Q: The target is a helix-turn-helix domain-containing protein from Streptomyces, possibly just one domain of it, and the binder is a nanobody.

Target sequence: MTTATLPKCTTLAEIAATWPPTASVAEVAAVSGFSKSALYAAIARGECPFQTLQVGGKTRIITASLLRVMSGEPDPQPPAPAGLRVA

Starting binder: QVQLQESGGGLVEAGGSLRLSCLGSGLSSSFLNVGWFRQAPGKEREFVASIYLPLGSTNYADSVKGRFTISRDNAKNTVYLQMSSLKPEDTAVYYCAGYLLSGRRVWGQGTQVTVSS

Structure prediction before any mutation:
């Protein structure tokens, strides 16, 4: 449990509730612990941890991918170790 | 090749404590997020806790808040799950999992935790 997660802070819950499906690189830099220049460099090398797409010549980051990476919460169907998975 | 390995599982009485470790070569430099999941027999795997390494921010499932604490030791390339006030329903195989800088998800092999009443 962290400090109070009131609506005035940029929390993962706030991002999930209020952000559109994509965000700018600058917006992601403000919340992710990476600088804008580090994100652009990673994108140019194909090494960005978040999913990206091009919209009108601009790079956008898919908000859901930001949330999954930052929260660590599972994909809907995690891979089966040793075949003991329920589909 | 990046891999995660859990240790520290075992048998413990209800109300007891146990610390799980997740070791990964280059964990502090290769991962963005490392966390813990668990799966009891016949149930779906569920999220337990995670730490987002660039910010040190933590995330916990409601069922473990106040009882479990996730932490890291960058020098040892290890993430820990300190489990306290253990209940029989915490019995499960615990998996370490994480996101690499590339965005790829990596899973450990699992460690058994058994809480006896």
């Amino acid at each position: 449990m962290t400090t109070a997660t009131l609506p005035k802070c940029t929390t993962l819950a706030e991002i999930a509730a209020t952000w559109p499906p994509t965000a700018s690189v600058a917006e992601v830099a403000a919340v992710s612990g990476f600088s804008k220049s580090a994100l652009y460099a990673a994108i140019a090398r194909g090494e960005c941890p978040f999913q990206t797409l091009q919209v009108g010549g601009k790079t956008r980051i898919i908000t859901a991918s930001l949330l999954r990476v930052m929260s660590g919460e599972p994909d809907p169907q995690p891979p089966a170790p040793a075949g003991l998975r329920v589909a | 090749q990046v891999q995660l390995q859990e240790s520290g599982g075992g048998l413990v009485e209800a109300g007891g404590s146990l610390r799980l470790s997740c070791l990964g070569s280059g964990l502090s430099s290769s991962f963005l997020n490392v966390g813990w999941f668990r799966q009891a027999p016949g149930k779906e795997r569920e999220f337990v806790a995670s730490i987002y390494l660039p910010l040190g921010s933590t995330n916990y499932a409601d069922s473990v808040k106040g009882r479990f604490t996730i932490s890291r030791d960058n020098a040892k390339n290890t993430v820990y799950l300190q489990m306290s006030s253990l209940k029989p329903e915490d019995t499960a195989v615990y998996y370490c999992a994480g996101y690499l800088l590339s965005g790829r998800r990596v899973w450990g092999q699992g460690t058994q935790v058994t809480v006896s009443s």

How does the starting design sit?

A: Every structure and binding outcome here is computed, not measured. Numbering runs sequentially along each chain, with no antibody scheme.

The binder's N33 in CDR1 and S50 and N59 in CDR2 hydrogen-bond to the target backbone from V69 to S71, and R105 in CDR3 bonds to the backbone of target G72. Binder L32 rests against target F34, P49 and V69, while Y52, P54 and L55 in CDR2 cover target S32 to F34. Binder Y99 lies against target R68 and V69, and framework residues F37, F47 and W107 meet the target's tail from G72 onward.

Q: Does Y99V+S102D make this a weaker binder?

A: No, it is predicted to be stronger, and it becomes the best design so far. In CDR3, the smaller V99 keeps the tyrosine's contact with target V69 but gives up R68. D102 grazes target C48, as serine does, and also P49. Binder R105 gains packing against target P74. The changes come together, so neither can take the credit.

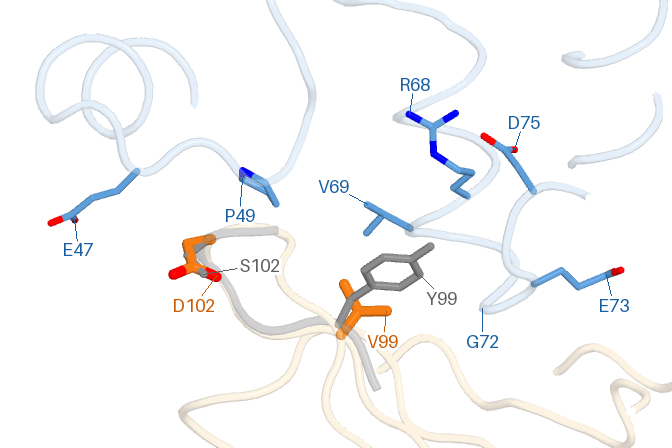
Y99V+S102D near target P49, R68 and V69, with old side chains gray, new ones orange and target residues blue. Throughout, dashed lines are the polar contacts of just the one model drawn; the text follows the consensus of the predictions, so the two can differ.

Q: Is D102P deleterious to binding?

A: No, it is predicted to be advantageous, and it is carried forward. Where aspartate only brushes target C48 and P49, proline settles against P49, F50 and Q51. Its nonpolar ring probably suits this patch better than a charge, and it may also stiffen CDR3.

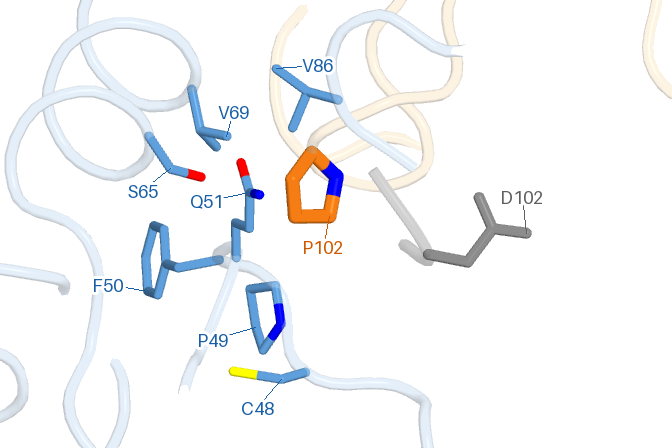
D102P near target P49, F50 and Q51, with the old binder laid onto the new pose.

Q: Does S50A+P54R strengthen binding?

A: No, predicted binding gets far weaker, with no reliable pose. Alanine lacks the hydroxyl that binder S50 offers to the backbone of target S71, and arginine puts a long, charged chain where P54 meets target F34. Either CDR2 change could be responsible.

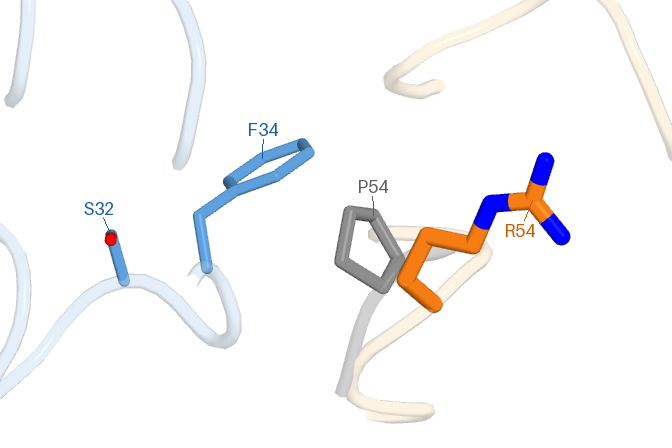
P54R near target S32 and F34, with the variant laid onto the earlier design's pose.

Q: Is N33H better, worse or the same as the best design so far?

A: Far worse, by prediction. Binder N33 hydrogen-bonds to the backbone of target V69 and M70, and histidine keeps only the V69 bond. The pose shifts, and despite some new contacts elsewhere, binder S50 loses its bond to target S71. The ring seems a poor fit where a compact amide bridges neighboring backbone groups.

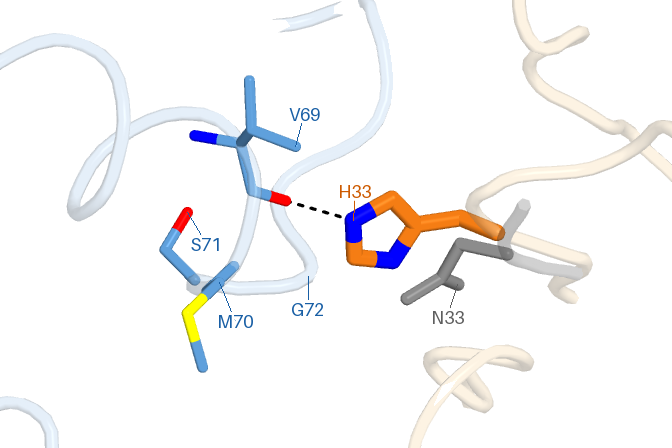
N33H beside target V69, M70, S71 and G72.

Q: What happens to binding with L32V?

A: The prediction is roughly unchanged, and leucine stays. Valine touches the same target residues, F34, P49 and V69, although the pose moves and some contacts elsewhere are exchanged. This hydrophobic patch apparently accepts either branched side chain from CDR1.

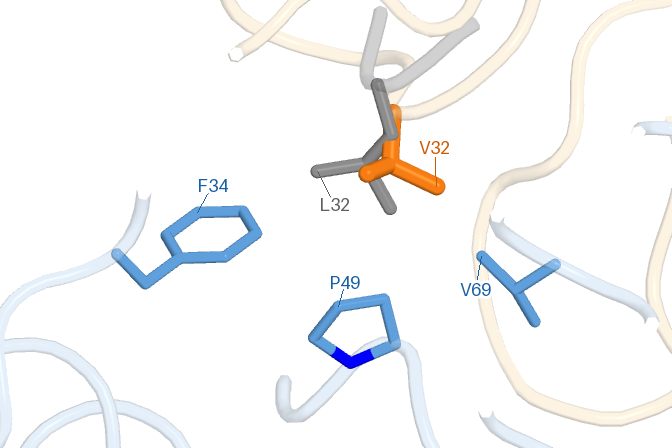
L32V against target F34, P49 and V69.

Q: Is binding gained or reduced with P54V?

A: Sharply reduced in the prediction, and no dependable pose emerges. Binder P54 rests on the ring of target F34. Valine is also small and nonpolar, so the loss may reflect proline's particular shape or the way it constrains the CDR2 turn.

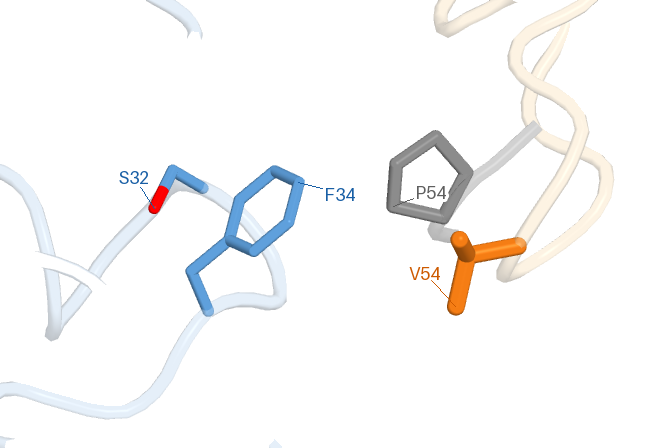
P54V near target S32 and F34, with the variant laid onto the earlier design's pose.

Q: Does V99A weaken the binder?

A: Yes, it is predicted to be much weaker. In the best design so far, V99 only grazes target V69; alanine makes no lasting contact, and the pose moves. So light a contact hardly explains so large a loss, and valine's bulk may instead support the base of CDR3.

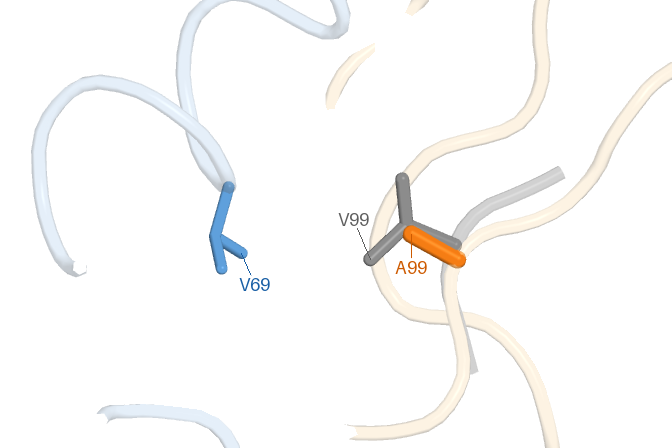
V99A near target V69.

Q: Is R105L deleterious?

A: Yes, severely so in the prediction, which finds no convincing pose. At this stage binder R105 hydrogen-bonds to the backbone of target E73 and lies against P74. Leucine is shorter, and its side chain cannot donate a hydrogen bond, which probably leaves this stretch of the tail without an anchor.

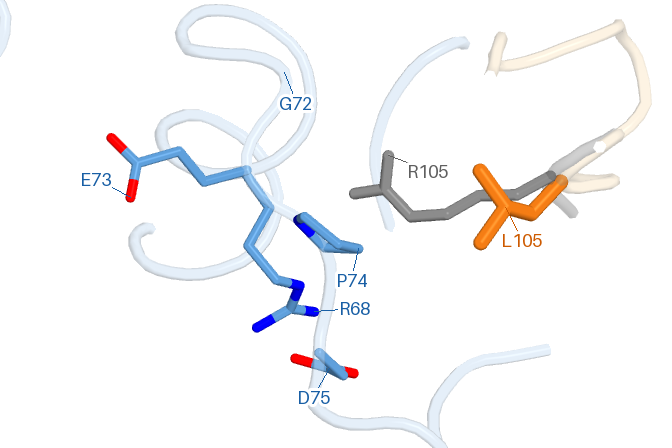
R105L near target G72, E73 and P74, with the variant laid onto the earlier design's pose.

Q: Does Y52R strengthen binding?

A: No, predicted binding is far weaker, and the pose is uncertain. Binder Y52 hydrogen-bonds to the backbone of target S32 while packing against S32, V69 and M70. Arginine can donate hydrogen bonds, but a flexible, charged chain is probably a poor substitute for a flat ring on this largely nonpolar surface.

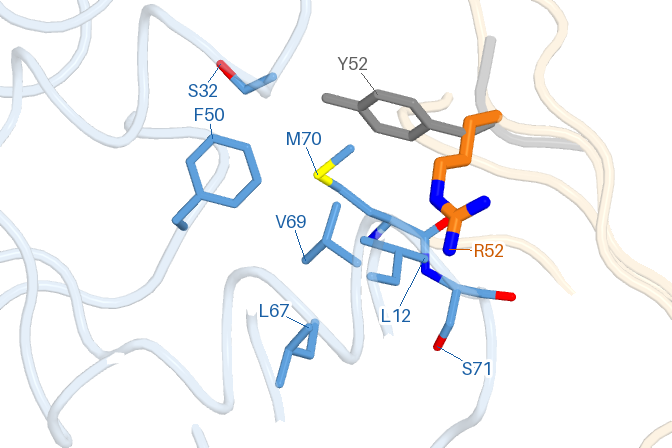
Y52R near target S32, V69 and M70, with the variant laid onto the earlier design's pose.

Q: How does P102T compare with the best design so far?

A: It is predicted to be worse. Threonine merely skims target C48 and P49, giving up proline's snug fit along P49, F50 and Q51. Binder N33 and R105 also lose packing on target G72 and P74, respectively. Threonine resembles the earlier serine and aspartate here, suggesting that the ring is what makes the fit.

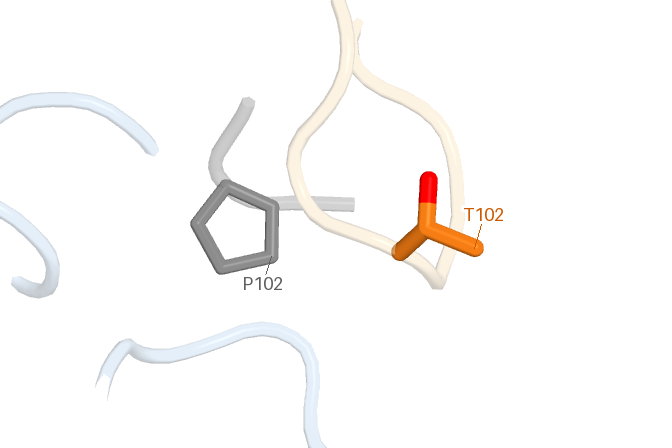
P102T, with the old binder laid onto the new pose and no target residue close enough to be drawn.

Q: What happens if we go with G103D?

A: Predicted binding improves, and this becomes the best design so far. Glycine has no steady contact, whereas aspartate lightly touches target Q51. Binder L101 gains packing against target E47, while R105 loses it against P74. These small differences do not clearly explain the gain; replacing a flexible glycine may help settle CDR3.

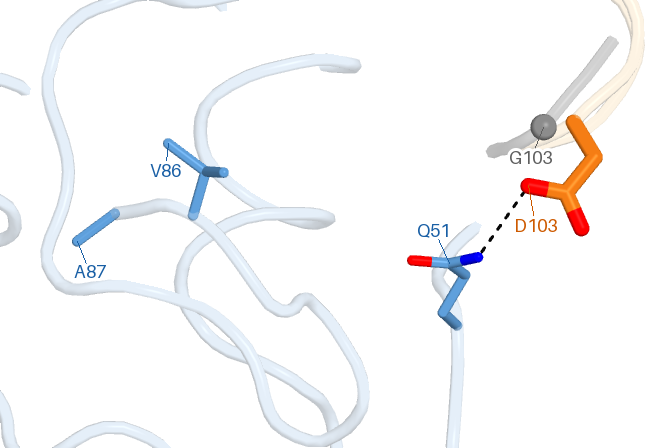
G103D near target Q51, V86 and A87.

Q: Is binding gained or reduced with Y52S?

A: Greatly reduced, by prediction, with no trustworthy pose. Serine keeps a hydroxyl but lacks the ring that carries it to the backbone of target S32 and covers V69 and M70. Together with the arginine result, this suggests that hydrogen-bonding ability alone is not enough here.

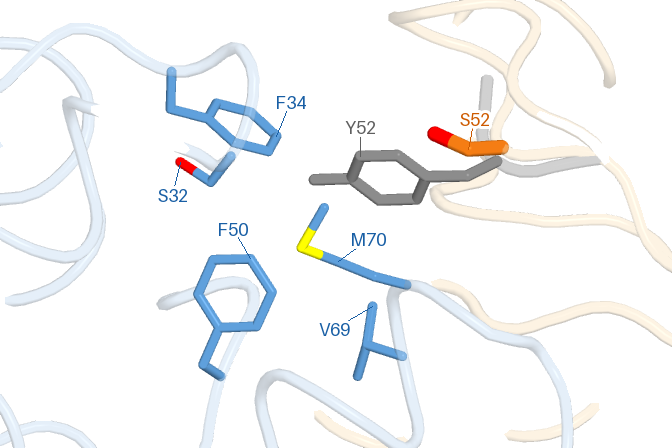
Y52S near target S32, V69 and M70, with the variant laid onto the earlier design's pose.

Q: Does P102T+D103V give a weaker binder?

A: Yes, a far weaker one is predicted. T102 has no stable contact in place of proline's packing, and V103 meets target P49 instead of Q51. The pose shifts, parting binder L101 from target E47 and breaking the bond from binder N59 to target S71. P102T is already unfavorable in the earlier design, but the share due to D103V is not isolated.

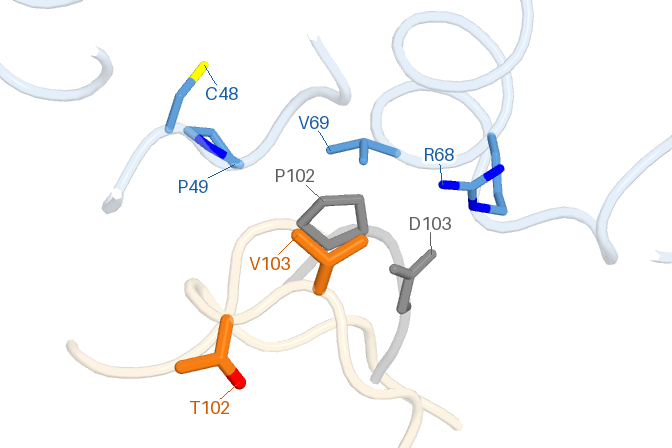
P102T+D103V near target C48, P49 and V69, with the old binder laid onto the new pose.

Q: Is L101F deleterious to binding?

A: Yes, it is predicted to be deleterious. In CDR3, leucine lies against target E47, whereas phenylalanine goes to P49. Binder R105 regains target P74, but P102 loses target Q51 and N59 loses its hydrogen bond to target E73. The larger ring may disturb how the loop sits.

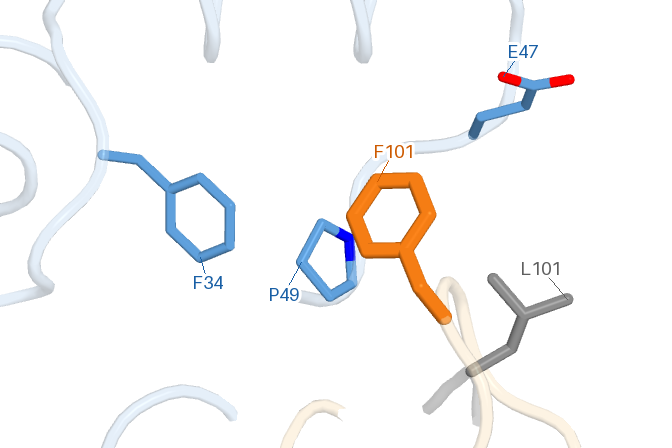
L101F near target F34, E47 and P49, with the old binder laid onto the new pose.

Q: Does L32A strengthen binding?

A: No, modelled binding gets weaker. Alanine keeps target P49 but no longer reaches F34 or V69, and new packing between binder V99 and target V69 does not make up for it. Since valine is tolerated, the patch seems to need more bulk than a methyl group.

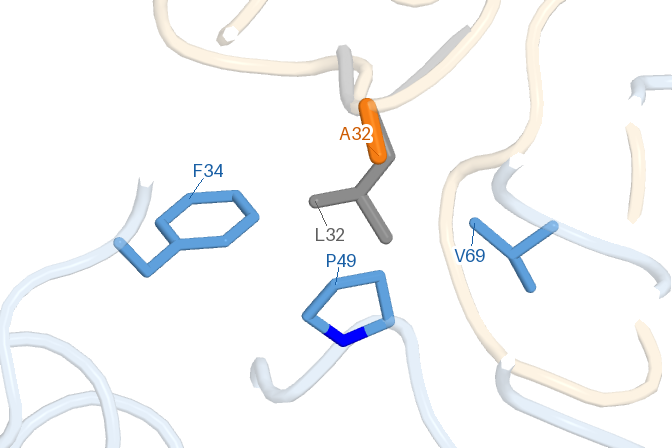
L32A near target F34, P49 and V69.

Q: Is L55G better, worse or the same as the best design so far?

A: It is predicted to be far worse, with no well-defined pose. Binder L55 covers target S32 and G33, whose small size lets it come close. Glycine removes that cover and may also loosen the CDR2 turn that positions Y52 and P54.

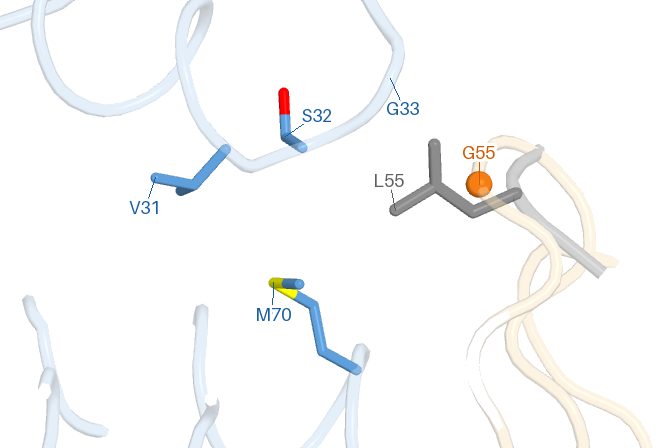
L55G near target V31, S32 and G33.

Q: What happens to binding with S50R+N59L?

A: It becomes much weaker in the prediction, and no credible pose is found. Binder S50 and N59 both hydrogen-bond to the backbone of target S71, and N59 also bonds to E73. Arginine may crowd the site, and leucine's side chain cannot make those bonds, but their effects cannot be separated.

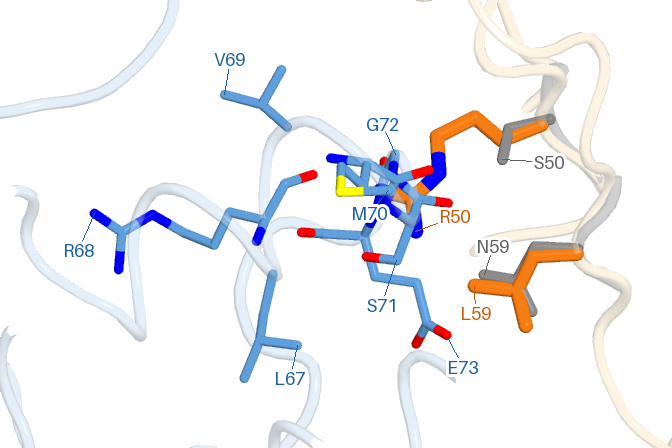
S50R+N59L near target S71, G72 and E73, with the variant laid onto the earlier design's pose.

Q: Is binding gained or reduced with R105K?

A: Predicted binding is reduced. Binder R105 now hydrogen-bonds to the backbone of target G72, while lysine only brushes G72, E73 and D75. Positive charge may help beside these acidic residues, since the loss is milder than with leucine, but arginine's longer reach and guanidinium group seem to matter too.

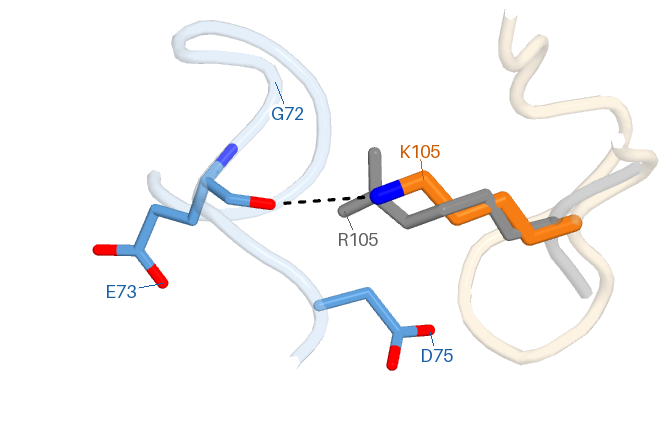
R105K near target G72, E73 and D75, with the old binder laid onto the new pose.

Q: Does S50H make the binder weaker?

A: Yes, far weaker by prediction. Histidine packs against target S71 and G72, and bonds to the backbone of G72 instead of S71. The pose shifts, and although new contacts form, binder N33 loses its bond to target M70 and N59 its bond to target E73. The bulkier residue probably pushes the surrounding network out of register.

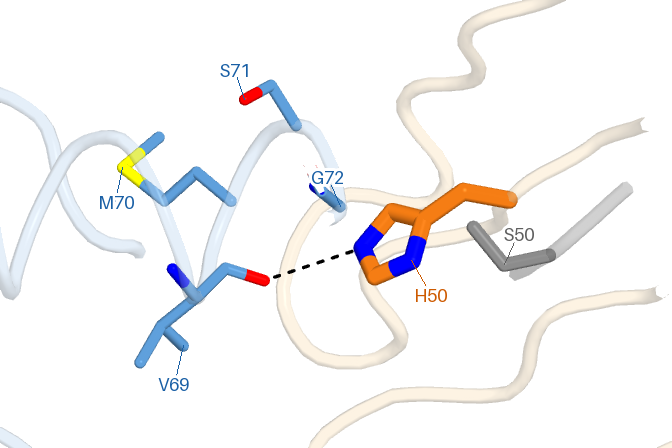
S50H beside target V69, M70, S71 and G72.

Q: Which design is best overall?

A: The one carrying Y99V, S102P and G103D relative to the start, all in CDR3. It is predicted to bind far better than the starting design, and its modelled interface is confident.

Final binder: QVQLQESGGGLVEAGGSLRLSCLGSGLSSSFLNVGWFRQAPGKEREFVASIYLPLGSTNYADSVKGRFTISRDNAKNTVYLQMSSLKPEDTAVYYCAGVLLPDRRVWGQGTQVTVSS

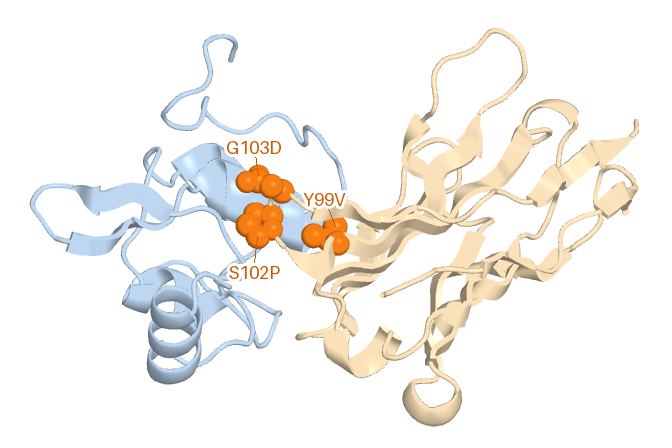
The whole final complex, with the target pale blue, the binder pale orange and the side chains that differ from the start as orange spheres.

Q: What does this target want from a binder?

A: The predictions favor compact polar side chains along the target backbone from V69 to S71: binder N33, S50 and N59, though N59 is never changed alone. Arginine is preferred at binder position 105, bonding to the backbone of target G72, while framework F37 and F47 lie against the adjoining tail.

Around target S32 to F34, they favor the aromatic Y52, the rigid P54 and the hydrophobic L55, with leucine or valine at binder position 32 spanning target F34, P49 and V69. In CDR3, they favor proline at 102 against target P49 to Q51, leucine at 101 beside target E47, valine over alanine at 99, and aspartate over glycine at 103.

They argue against histidine at binder positions 33 and 50, replacing Y52, P54 or R105, trimming 32, 55 or 99 to a minimal side chain, phenylalanine at 101, and small polar residues at 102.